The starting design is a 122-residue nanobody set against a fimbrial protein from Pantoea, possibly just one domain of it.

Target sequence: MELARPEEPGGVLTFIPDKTDGTQGEIAGQGNNVVPYRIDGAEWKDSRWVAKNTAPMMLILNPGQQKLKPGTYSGTLNVKLDIP

Starting nanobody: QVQLVESGGGLVQAGASLRLSCAASGSYSSSGYYYNGWYRQAPGKQRELVAAIGNIDSYTNYADSVKGRFTISRDRAKNMVYLQMNSLKPEDTAVYYCNFLVFSGGPLTFSWGQGTQVTVSS

A model of the two together, with the target as the first chain:
């Protein structure tokens, strides 16, 4: 599934995290570890990111000073595509 | 499950170069986008972004302190991410971690490896 499709102009992607601190999305790990993240290239508004479906985008983690164990961390980032 | 192995770290003198590699293995059973980055953490400091590569390989972002010296690249077919580090400085001393972040249109996961130590002596 392709989320950003540079060849299909005119669509708008909305990314809705299932967990947020109000400024970024959050992914839970083992125990009480929580890792904030953002989408560079999208605009944050109303607890979601919005971007054109052709926009370059980057998911960037913001772990801070946390000691993170190696391994996998999981969350949900809902996406919808609106084509005018 | 994704397993990450960083390699290429070491002890070098200021001005030297190193190339870090990150190999991802395991099952990416669904189609999706892979977002990758290199982060570093020195003792007592935050784990900070060094370089990131987005959904398009030409879309990259670098920390100001490494711009012009470091280059991130990716081989999607081999699930490899690289960090070419040139003109190394003592301030670059840290454990370097790669991440693989997989987004499948709902499920979002990321993985960290164990890290590789880079030490730059003056």
């Amino acid at each position: 599934m392709e989320l950003a499709r540079p060849e299909e102009p005119g669509g708008v992607l909305t990314f809705i995290p299932d967990k947020t601190d109000g400024t970024q999305g959050e992914i839970a790990g083992q125990g009480n570890n929580v890792v904030p993240y953002r989408i560079d290239g999208a605009e944050w508004k109303d607890s979601r990111w919005v971007a054109k479906n052709t926009a370059p985008m980057m998911l960037i983690l913001n772990p801070g000073q946390q000691k993170l164990k190696p391994g996998t961390y999981s969350g949900t980032l809902n996406v919808k595509l609106d084509i005018p | 499950q994704v397993q990450l192995v960083e390699s290429g770290g070491g002890l070098v003198q200021a001005g030297a170069s190193l190339r870090l590699s990150c190999a991802a293995s395991g099952s990416y059973s669904s189609s999706g986008y892979y977002y990758n980055g290199w982060y570093r953490q020195a003792p007592g400091k935050q784990r900070e972004l060094v370089a990131a590569i987005g959904n398009i390989d030409s879309y990259t972002n670098y920390a100001d302190s490494v711009k012009g010296r470091f280059t991130i690249s990716r081989d999607r077919a081999k699930n490899m991410v690289y960090l070419q580090m040139n003109s190394l400085k003592p301030e670059d001393t840290a454990v370097y971690y790669c991440n693989f972040l997989v987004f499948s249109g709902g499920p979002l996961t990321f993985s960290w490896g164990q890290g590789t130590q880079v030490t730059v002596s003056s």

Numbering runs sequentially along each chain, with no antibody scheme. The nanobody's CDR3 lies along the target strand from Gly71 to Val79, making backbone hydrogen bonds and setting Phe103, Leu108 and Phe110 against hydrophobic side chains. CDR1, CDR2 and the framework cover the target's stretch from Pro56 to Gln65. All structures and binding effects here are predicted by computation, and none has been measured.

Each step mutates the incumbent, the best nanobody so far. Mutated residues are always the binder's, and their contact partners are the target's.

Q: Binder Phe103 rests on target Leu3, Phe15, Leu77 and Val79, Thr109 on Ser74, and Phe110 on Ile27, Val35, Leu61 and Tyr73. Is Phe103→Leu/Thr109→Ser/Phe110→Val positive, negative or null for predicted affinity?

A: Negative, so the start remains the incumbent. Leu103 holds only target Leu77, Ser109 skims the strand, and Val110 gives up Val35 and its packing against Tyr73. Shrinking these side chains together may leave too little hydrophobic contact.

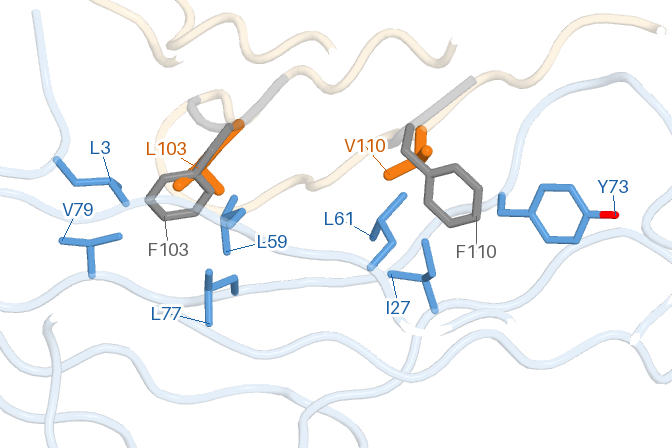
Phe110→Val and Phe103→Leu near target Ile27, Leu61 and Leu77, with old side chains gray, new ones orange and target residues blue. In every panel, a dashed line is a polar contact in that particular model; the text follows the consensus of the predictions, so the two can differ.

Q: Binder Tyr59 hydrogen-bonds to target Asp40 and covers Pro56, Met57 and Met58, while Phe103 and Phe110 occupy their hydrophobic patches. Does Tyr59→Asp/Phe103→Val/Phe110→Trp weaken predicted binding?

A: Yes, greatly, and the incumbent stays. The variant cannot be placed reliably, so its contacts are unknown. An acid near target Asp40 is one plausible liability.

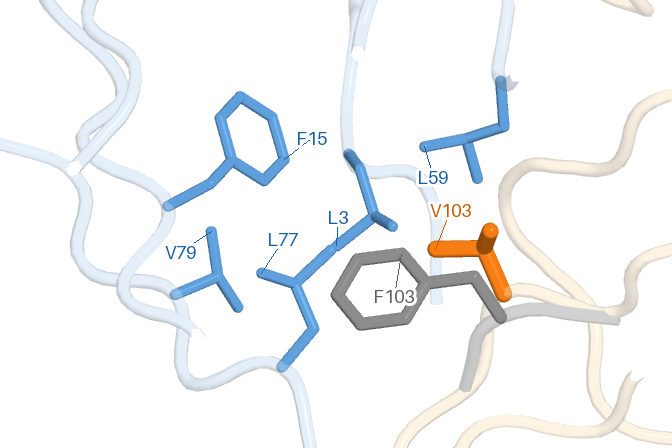
Phe103→Val near target Phe15, Leu77 and Val79, with the variant overlaid on the earlier design's pose.

Q: Binder Ser104 has no lasting partner, Gly105 grazes target Leu77 and Val79, and Ser111 hydrogen-bonds to Thr72. Is complex formation favoured or disfavoured by Ser104→Met/Gly105→Trp/Ser111→Gln?

A: Disfavoured in the prediction, so all are dropped. Trp105 reaches target Leu3 and Val79, Gln111 keeps the bond, and Met104 finds no partner, while binder Tyr33 leaves target Glu2. These contacts hardly explain the decline.

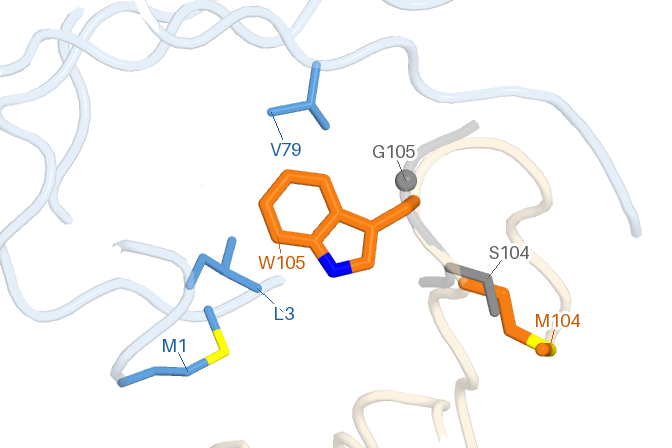
Gly105→Trp and Ser104→Met beside target Met1, Leu3 and Val79.

Q: Binder Leu101 touches target Leu59 and Leu61, Phe103 the patch around Phe15, and Thr109 Ser74. How does Leu101→Val/Phe103→Leu/Thr109→Ser rate for affinity?

A: Positive, by prediction, and this becomes the incumbent. Val101 keeps only target Leu59 and Ser109 makes light contact, but Leu103 now retains all the phenylalanine's partners. The difference from the first step is that position 101 shrinks instead of 110, which may let the loop seat better.

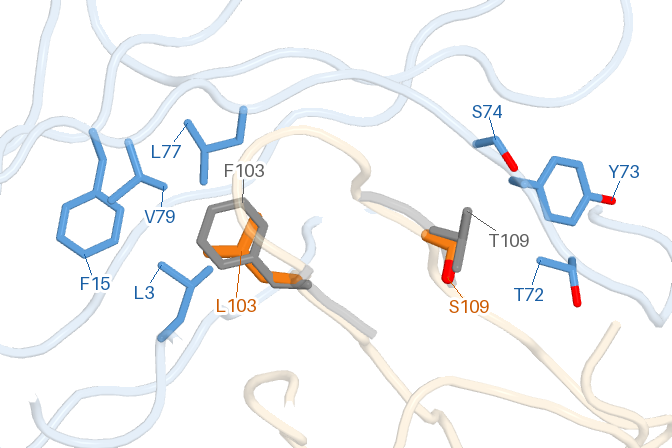
Phe103→Leu and Thr109→Ser with target Leu3, Phe15, Ser74, Leu77 and Val79.

Q: Binder Tyr35 lies across target Met57, Met58 and Leu59, Gly54 brushes both methionines, and Asn55 touches Pro56 and hydrogen-bonds to Met57's backbone. Does Tyr35→Trp/Gly54→Tyr/Asn55→Phe make a weaker binder?

A: No, predicted binding is about unchanged, and the incumbent stands. Phe55 loses steady contact, but Trp35 bonds to target Met57's backbone and Tyr54 covers Pro56 and Met57. The new contacts may offset the lost ones.

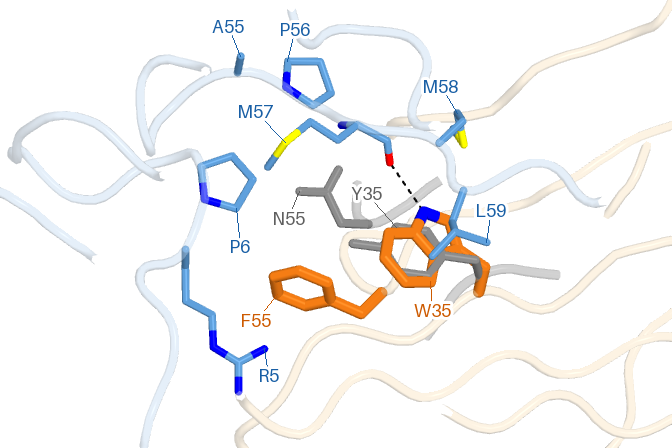
Tyr35→Trp and Asn55→Phe along target Pro56, Met57, Met58 and Leu59.

Q: Binder Tyr59 spans target Asp40 and Pro56 to Met58, Gly106 pairs with Leu77's backbone, and Ser109 skims Thr72 to Ser74. Does Tyr59→Arg/Gly106→Ser/Ser109→Gly favour or disfavour the complex?

A: It strongly disfavours the modelled complex and is discarded. Arg59 touches only target Pro56, forming no salt bridge with Asp40, and neighbouring CDR2 contacts fade. Ser106 keeps the backbone bond and Gly109 contributes little. Losing the tyrosine's broad ring is a likely cost.

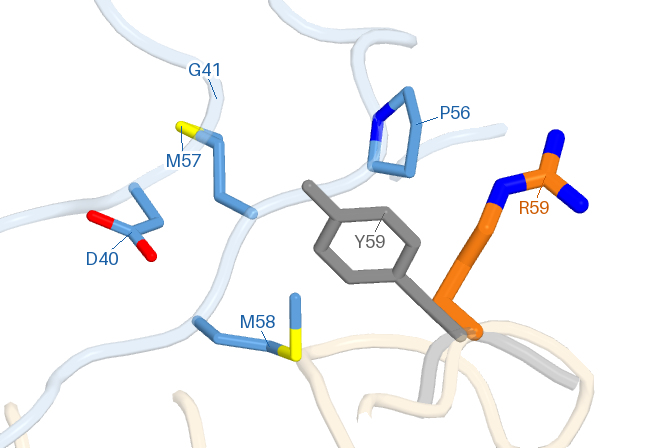
Tyr59→Arg near target Asp40, Pro56, Met57 and Met58.

Q: Binder Tyr35, Asn55 and Tyr59 together cover target Pro56 to Leu59. Rate Tyr35→Arg/Asn55→Val/Tyr59→Ile as positive, negative or null for affinity.

A: The prediction is negative, leaving the incumbent in place. Arg35 meets target Met1 and Met58, Val55's backbone bonds to Glu2, and Ile59 only grazes Met1. CDR2 seems to shift toward the target's N-terminus, bringing binder Asp57 close to the similarly charged Glu2.

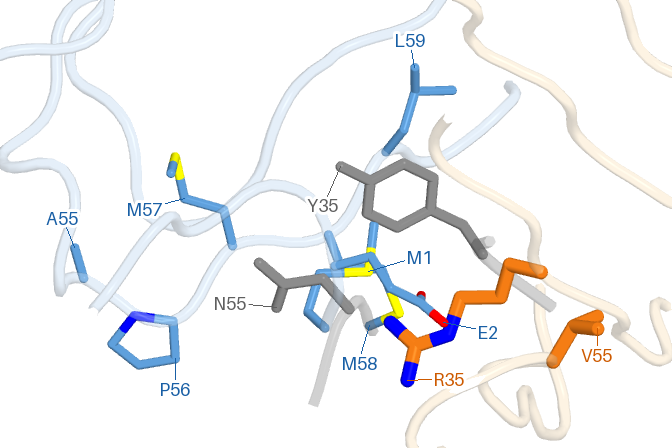
Tyr35→Arg and Asn55→Val with target Met1, Glu2, Met57 and Met58.

Q: Binder Ala52 brushes target Met58, Gly106 bonds to Leu77, and Phe110 fills the space among Ile27, Val35, Leu61 and Tyr73. Does Ala52→Val/Gly106→Thr/Phe110→Val weaken binding?

A: Yes, it is predicted to be much weaker, and nothing carries forward. Val52 gains target Ile60, Thr106 adds Thr76, and Val110 keeps Ile27, Leu61 and its backbone bond. Despite the additions, branched threonine may strain a backbone shape that suits glycine.

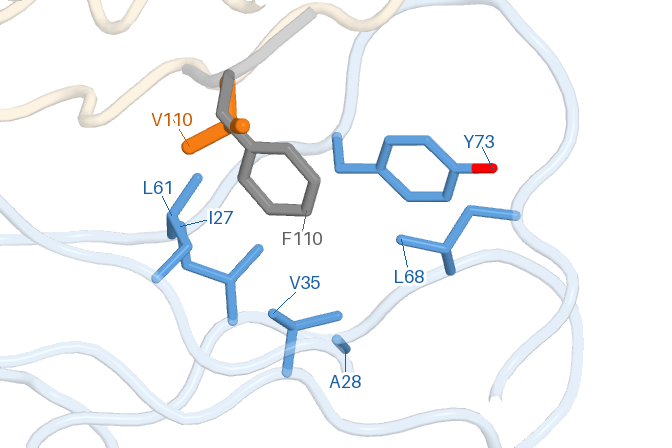
Phe110→Val among target Ile27, Val35, Leu61 and Tyr73.

Q: Binder Asn61 touches target Met58, Ser104 grazes Leu3, and Gly106 pairs with Leu77. Is complex formation favoured by Asn61→Arg/Ser104→Ile/Gly106→Phe?

A: It is heavily disfavoured in the model, so the incumbent holds. Arg61 forms a salt bridge with target Asp40 but also approaches positively charged Arg38, and binder Tyr59 loses its bond to Asp40. Ile104 has no steady partner, while Phe106 reaches target Asn78. Charge repulsion and the loss of glycine could both contribute.

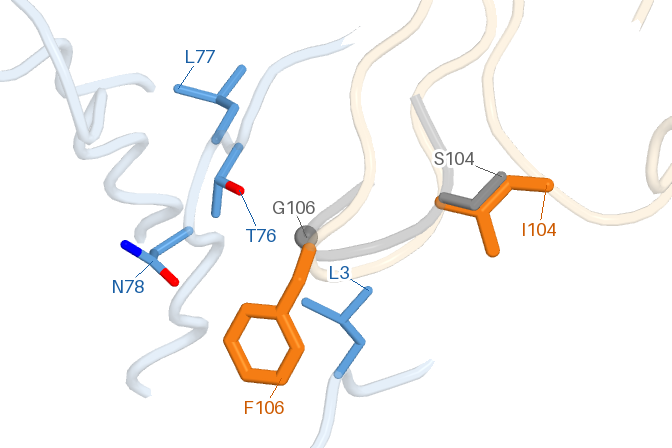
Gly106→Phe and Ser104→Ile near target Leu3, Thr76, Leu77 and Asn78.

Q: Binder Gly32 has no stable contact, Pro107 brushes target Gly75, and Phe110 sits among Ile27, Val35, Leu61 and Tyr73. Is Gly32→Ser/Pro107→Ile/Phe110→Val positive, negative or null for affinity?

A: Positive in the prediction, giving a new incumbent. Ser32 and Ile107 touch no more than their predecessors, and Val110 keeps target Ile27, Leu61 and the backbone bond to Tyr73. The contacts do not explain the gain, though removing proline might relax the strand. Val110 also appeared in losing steps, so its company evidently matters.

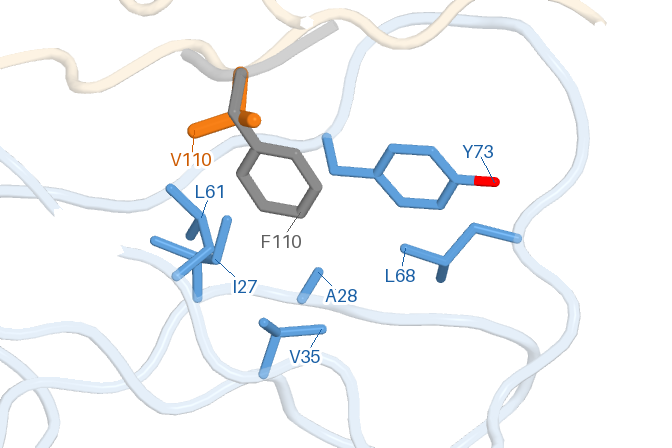
Phe110→Val with target Ile27, Ala28, Val35, Leu61 and Tyr73.

Q: Binder Ile56 touches target Pro56, Tyr59 covers Pro56 to Met58, and Leu108 nestles among Ile27, Tyr37, Leu59 and Leu77. Does Ile56→Met/Tyr59→Ile/Leu108→Ala make a weaker binder?

A: Yes, far weaker by prediction, and it is set aside. Met56 makes only glancing contact and Ile59 loses target Met57. Ala108 loses the leucine's packing, and its backbone bond moves from target Gly75 to Leu77. This suggests that the strand slips without its hydrophobic anchor.

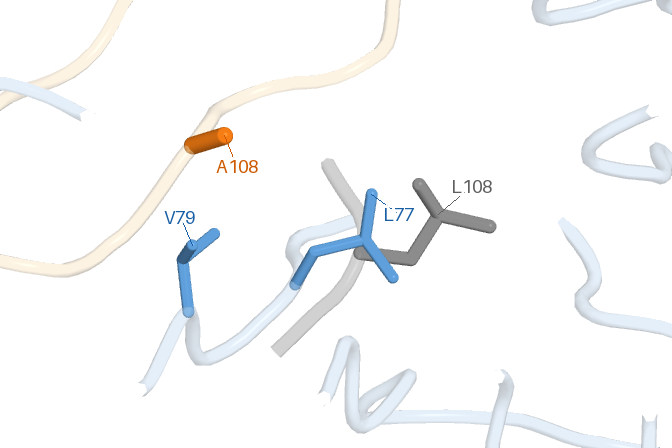
Leu108→Ala near target Leu77 and Val79, with the old binder overlaid on the new pose.

Q: Binder Ser32 has no steady partner, Asn55 bonds to the backbone of target Ala55 and Met57, and Ser111 bonds to Thr72. Is the complex favoured or disfavoured by Ser32→Thr/Asn55→Arg/Ser111→Arg?

A: Strongly disfavoured, as modelled, so the incumbent remains. Thr32 still finds no partner, and both arginines merely graze the target. Short polar side chains probably suit these close hydrogen bonds better, and here nothing replaces the bonds lost.

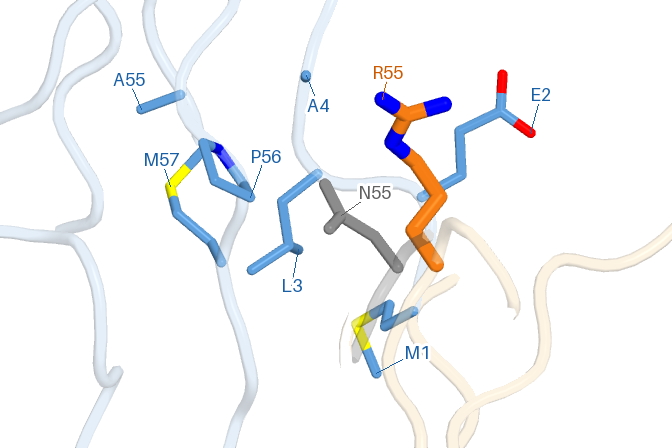
Asn55→Arg with target Leu3, Ala55, Pro56 and Met57.

Q: Binder Gly54 brushes target Met57 and Met58, Val101 touches Leu59, and Val110 touches Ile27 and Leu61. How does Gly54→Trp/Val101→Phe/Val110→Trp rate for affinity?

A: Sharply negative in the prediction, and it is rejected. Trp54 meets target Glu2 and Met58, Phe101 gains no partner, and Trp110 adds Tyr37 and Leu59. However, binder Tyr35 and Tyr39 lose their packing against target Leu59 and Leu61, so the large rings may crowd their neighbours out.

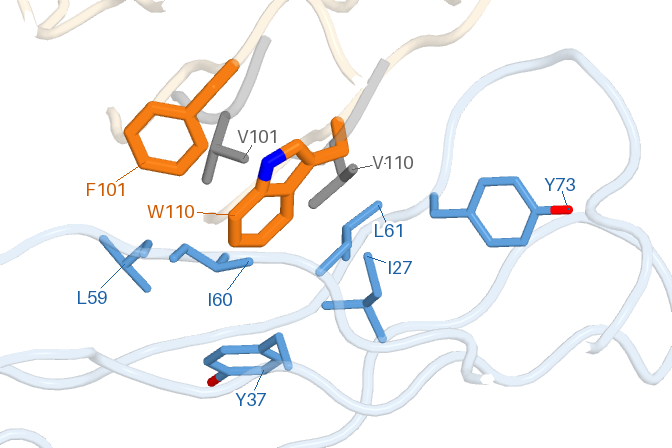
Val110→Trp and Val101→Phe among target Ile27, Tyr37, Leu59 and Leu61.

Q: Binder Tyr35 rests on target Met58 and Leu59, Gly54 lies near Met57 and Met58, and Ser111 bonds to Thr72. Does Tyr35→Asn/Gly54→Pro/Ser111→Asn weaken predicted binding?

A: Yes, and the incumbent is kept. Asn35 bonds to target Leu59's backbone, Pro54 touches Met58, and Asn111 retains Thr72. Binder Asn55, though, loses its bond to target Ala55 and its backbone pairing with Met57, perhaps because the adjacent proline reshapes CDR2.

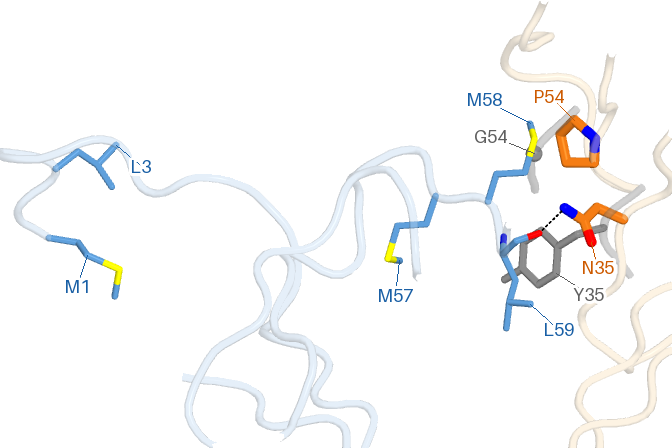
Tyr35→Asn and Gly54→Pro beside target Met57, Met58 and Leu59.

Q: Binder Ser30 has no lasting contact, Ser31 grazes target Glu2, and Tyr35 rests on Met58 and Leu59. Is complex formation favoured or disfavoured by Ser30→Asn/Ser31→Ala/Tyr35→Ala?

A: Favoured, according to the prediction, and the variant becomes the incumbent. The new residues scarcely contact the target, but binder Tyr34 now lies against target Phe15 and Met57 and pairs with Leu59's backbone. Removing the neighbouring ring may give it room, although the other mutations could also help rearrange CDR1.

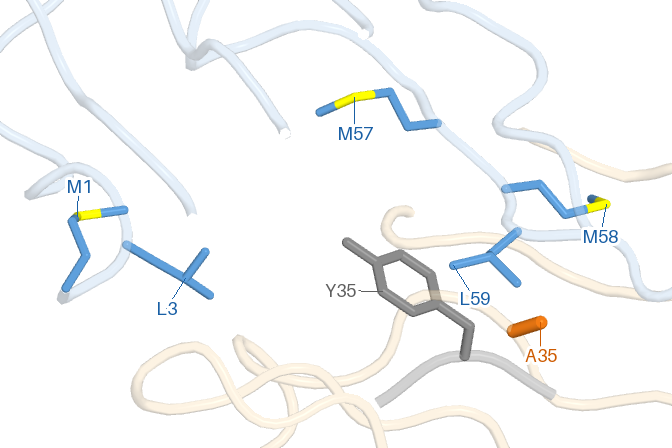
Tyr35→Ala beside target Met57, Met58 and Leu59.

Q: Binder Ile56 touches target Pro56, Asn61 touches Met58, and Gly106 pairs with Leu77. Rate Ile56→Arg/Asn61→Asp/Gly106→Pro as positive, negative or null for affinity.

A: Strongly negative, by prediction, so none is kept. Arg56 loses contact, Asp61 sits near negatively charged target Asp40, and binder Tyr34 disengages. Pro106 retains a backbone bond, yet every replacement of this glycine has come in a large setback, hinting that its flexibility or small size matters.

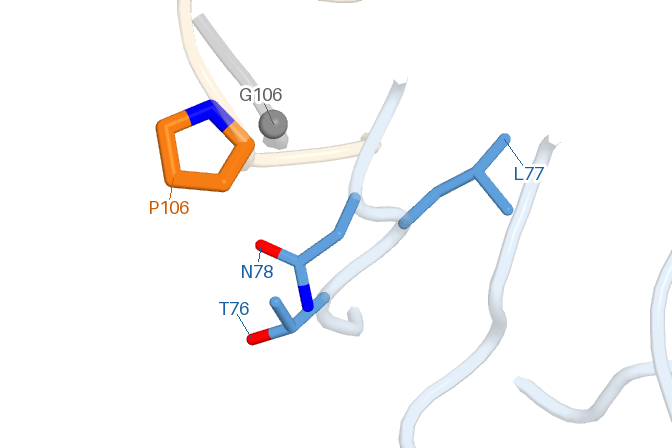
Gly106→Pro beside target Thr76, Leu77 and Asn78.

Q: Binder Val101 touches target Leu59, Ser109 skims Thr72 to Ser74, and Val110 touches Ile27 and Leu61. Does Val101→Tyr/Ser109→Leu/Val110→Met make a weaker binder?

A: Yes, predicted binding is much weaker, and the incumbent stays. Tyr101 still touches only target Leu59, Leu109 leans on Thr72 and Ser74, and Met110 adds packing against Tyr73. Binder Tyr34 again loses its contacts, possibly displaced by the added bulk.

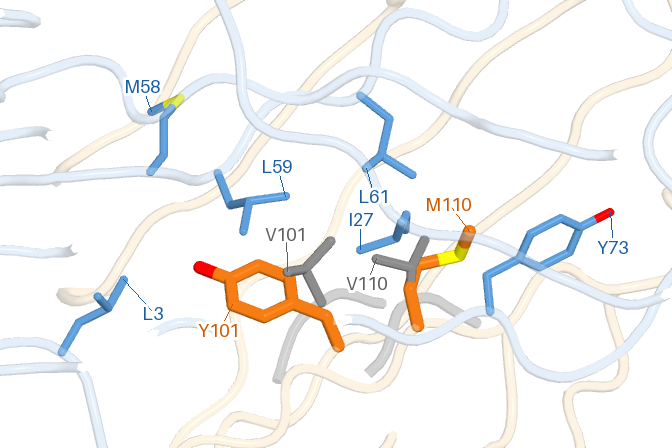
Val110→Met and Val101→Tyr with target Ile27, Leu59, Leu61 and Tyr73.

The best design overall carries Ser30→Asn/Ser31→Ala/Gly32→Ser/Tyr35→Ala/Leu101→Val/Phe103→Leu/Pro107→Ile/Thr109→Ser/Phe110→Val. It is predicted to bind far better than the start, with a confidently modelled interface.

Final nanobody: QVQLVESGGGLVQAGASLRLSCAASGSYSNASYYANGWYRQAPGKQRELVAAIGNIDSYTNYADSVKGRFTISRDRAKNMVYLQMNSLKPEDTAVYYCNFVVLSGGILSVSWGQGTQVTVSS

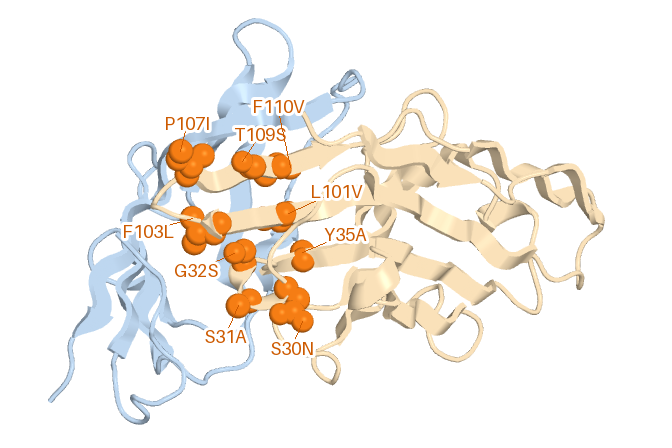
The whole final complex, with the target pale blue, the binder pale orange and side chains that differ from the start as orange spheres.

For this target, the predictions favour a CDR3 that pairs with the backbone through binder Gly106, Leu108, Val110 and framework Trp112. Moderate aliphatic side chains suit the hydrophobic surface alongside: binder Val101 on target Leu59, Leu103 on Phe15, Leu77 and Val79, Leu108 among Ile27, Tyr37 and Leu77, and Val110 on Ile27 and Leu61. Binder Ser111 supplies a short hydrogen bond to target Thr72.

Along target Pro56 to Leu59, they favour binder Asn55 for backbone hydrogen bonds, Tyr59 for broad aromatic cover, and alanine at 35 beside an engaged Tyr34. Binder Tyr39, Arg47 and Trp112 continue the interface over target Leu61 to Leu68.

They argue against replacing binder Gly106 or Tyr59, trimming Leu108, putting aromatics at 101 or tryptophan at 110, and placing charges at 59 or 61, near target Asp40. Because mutations always come in groups, these preferences remain inferences.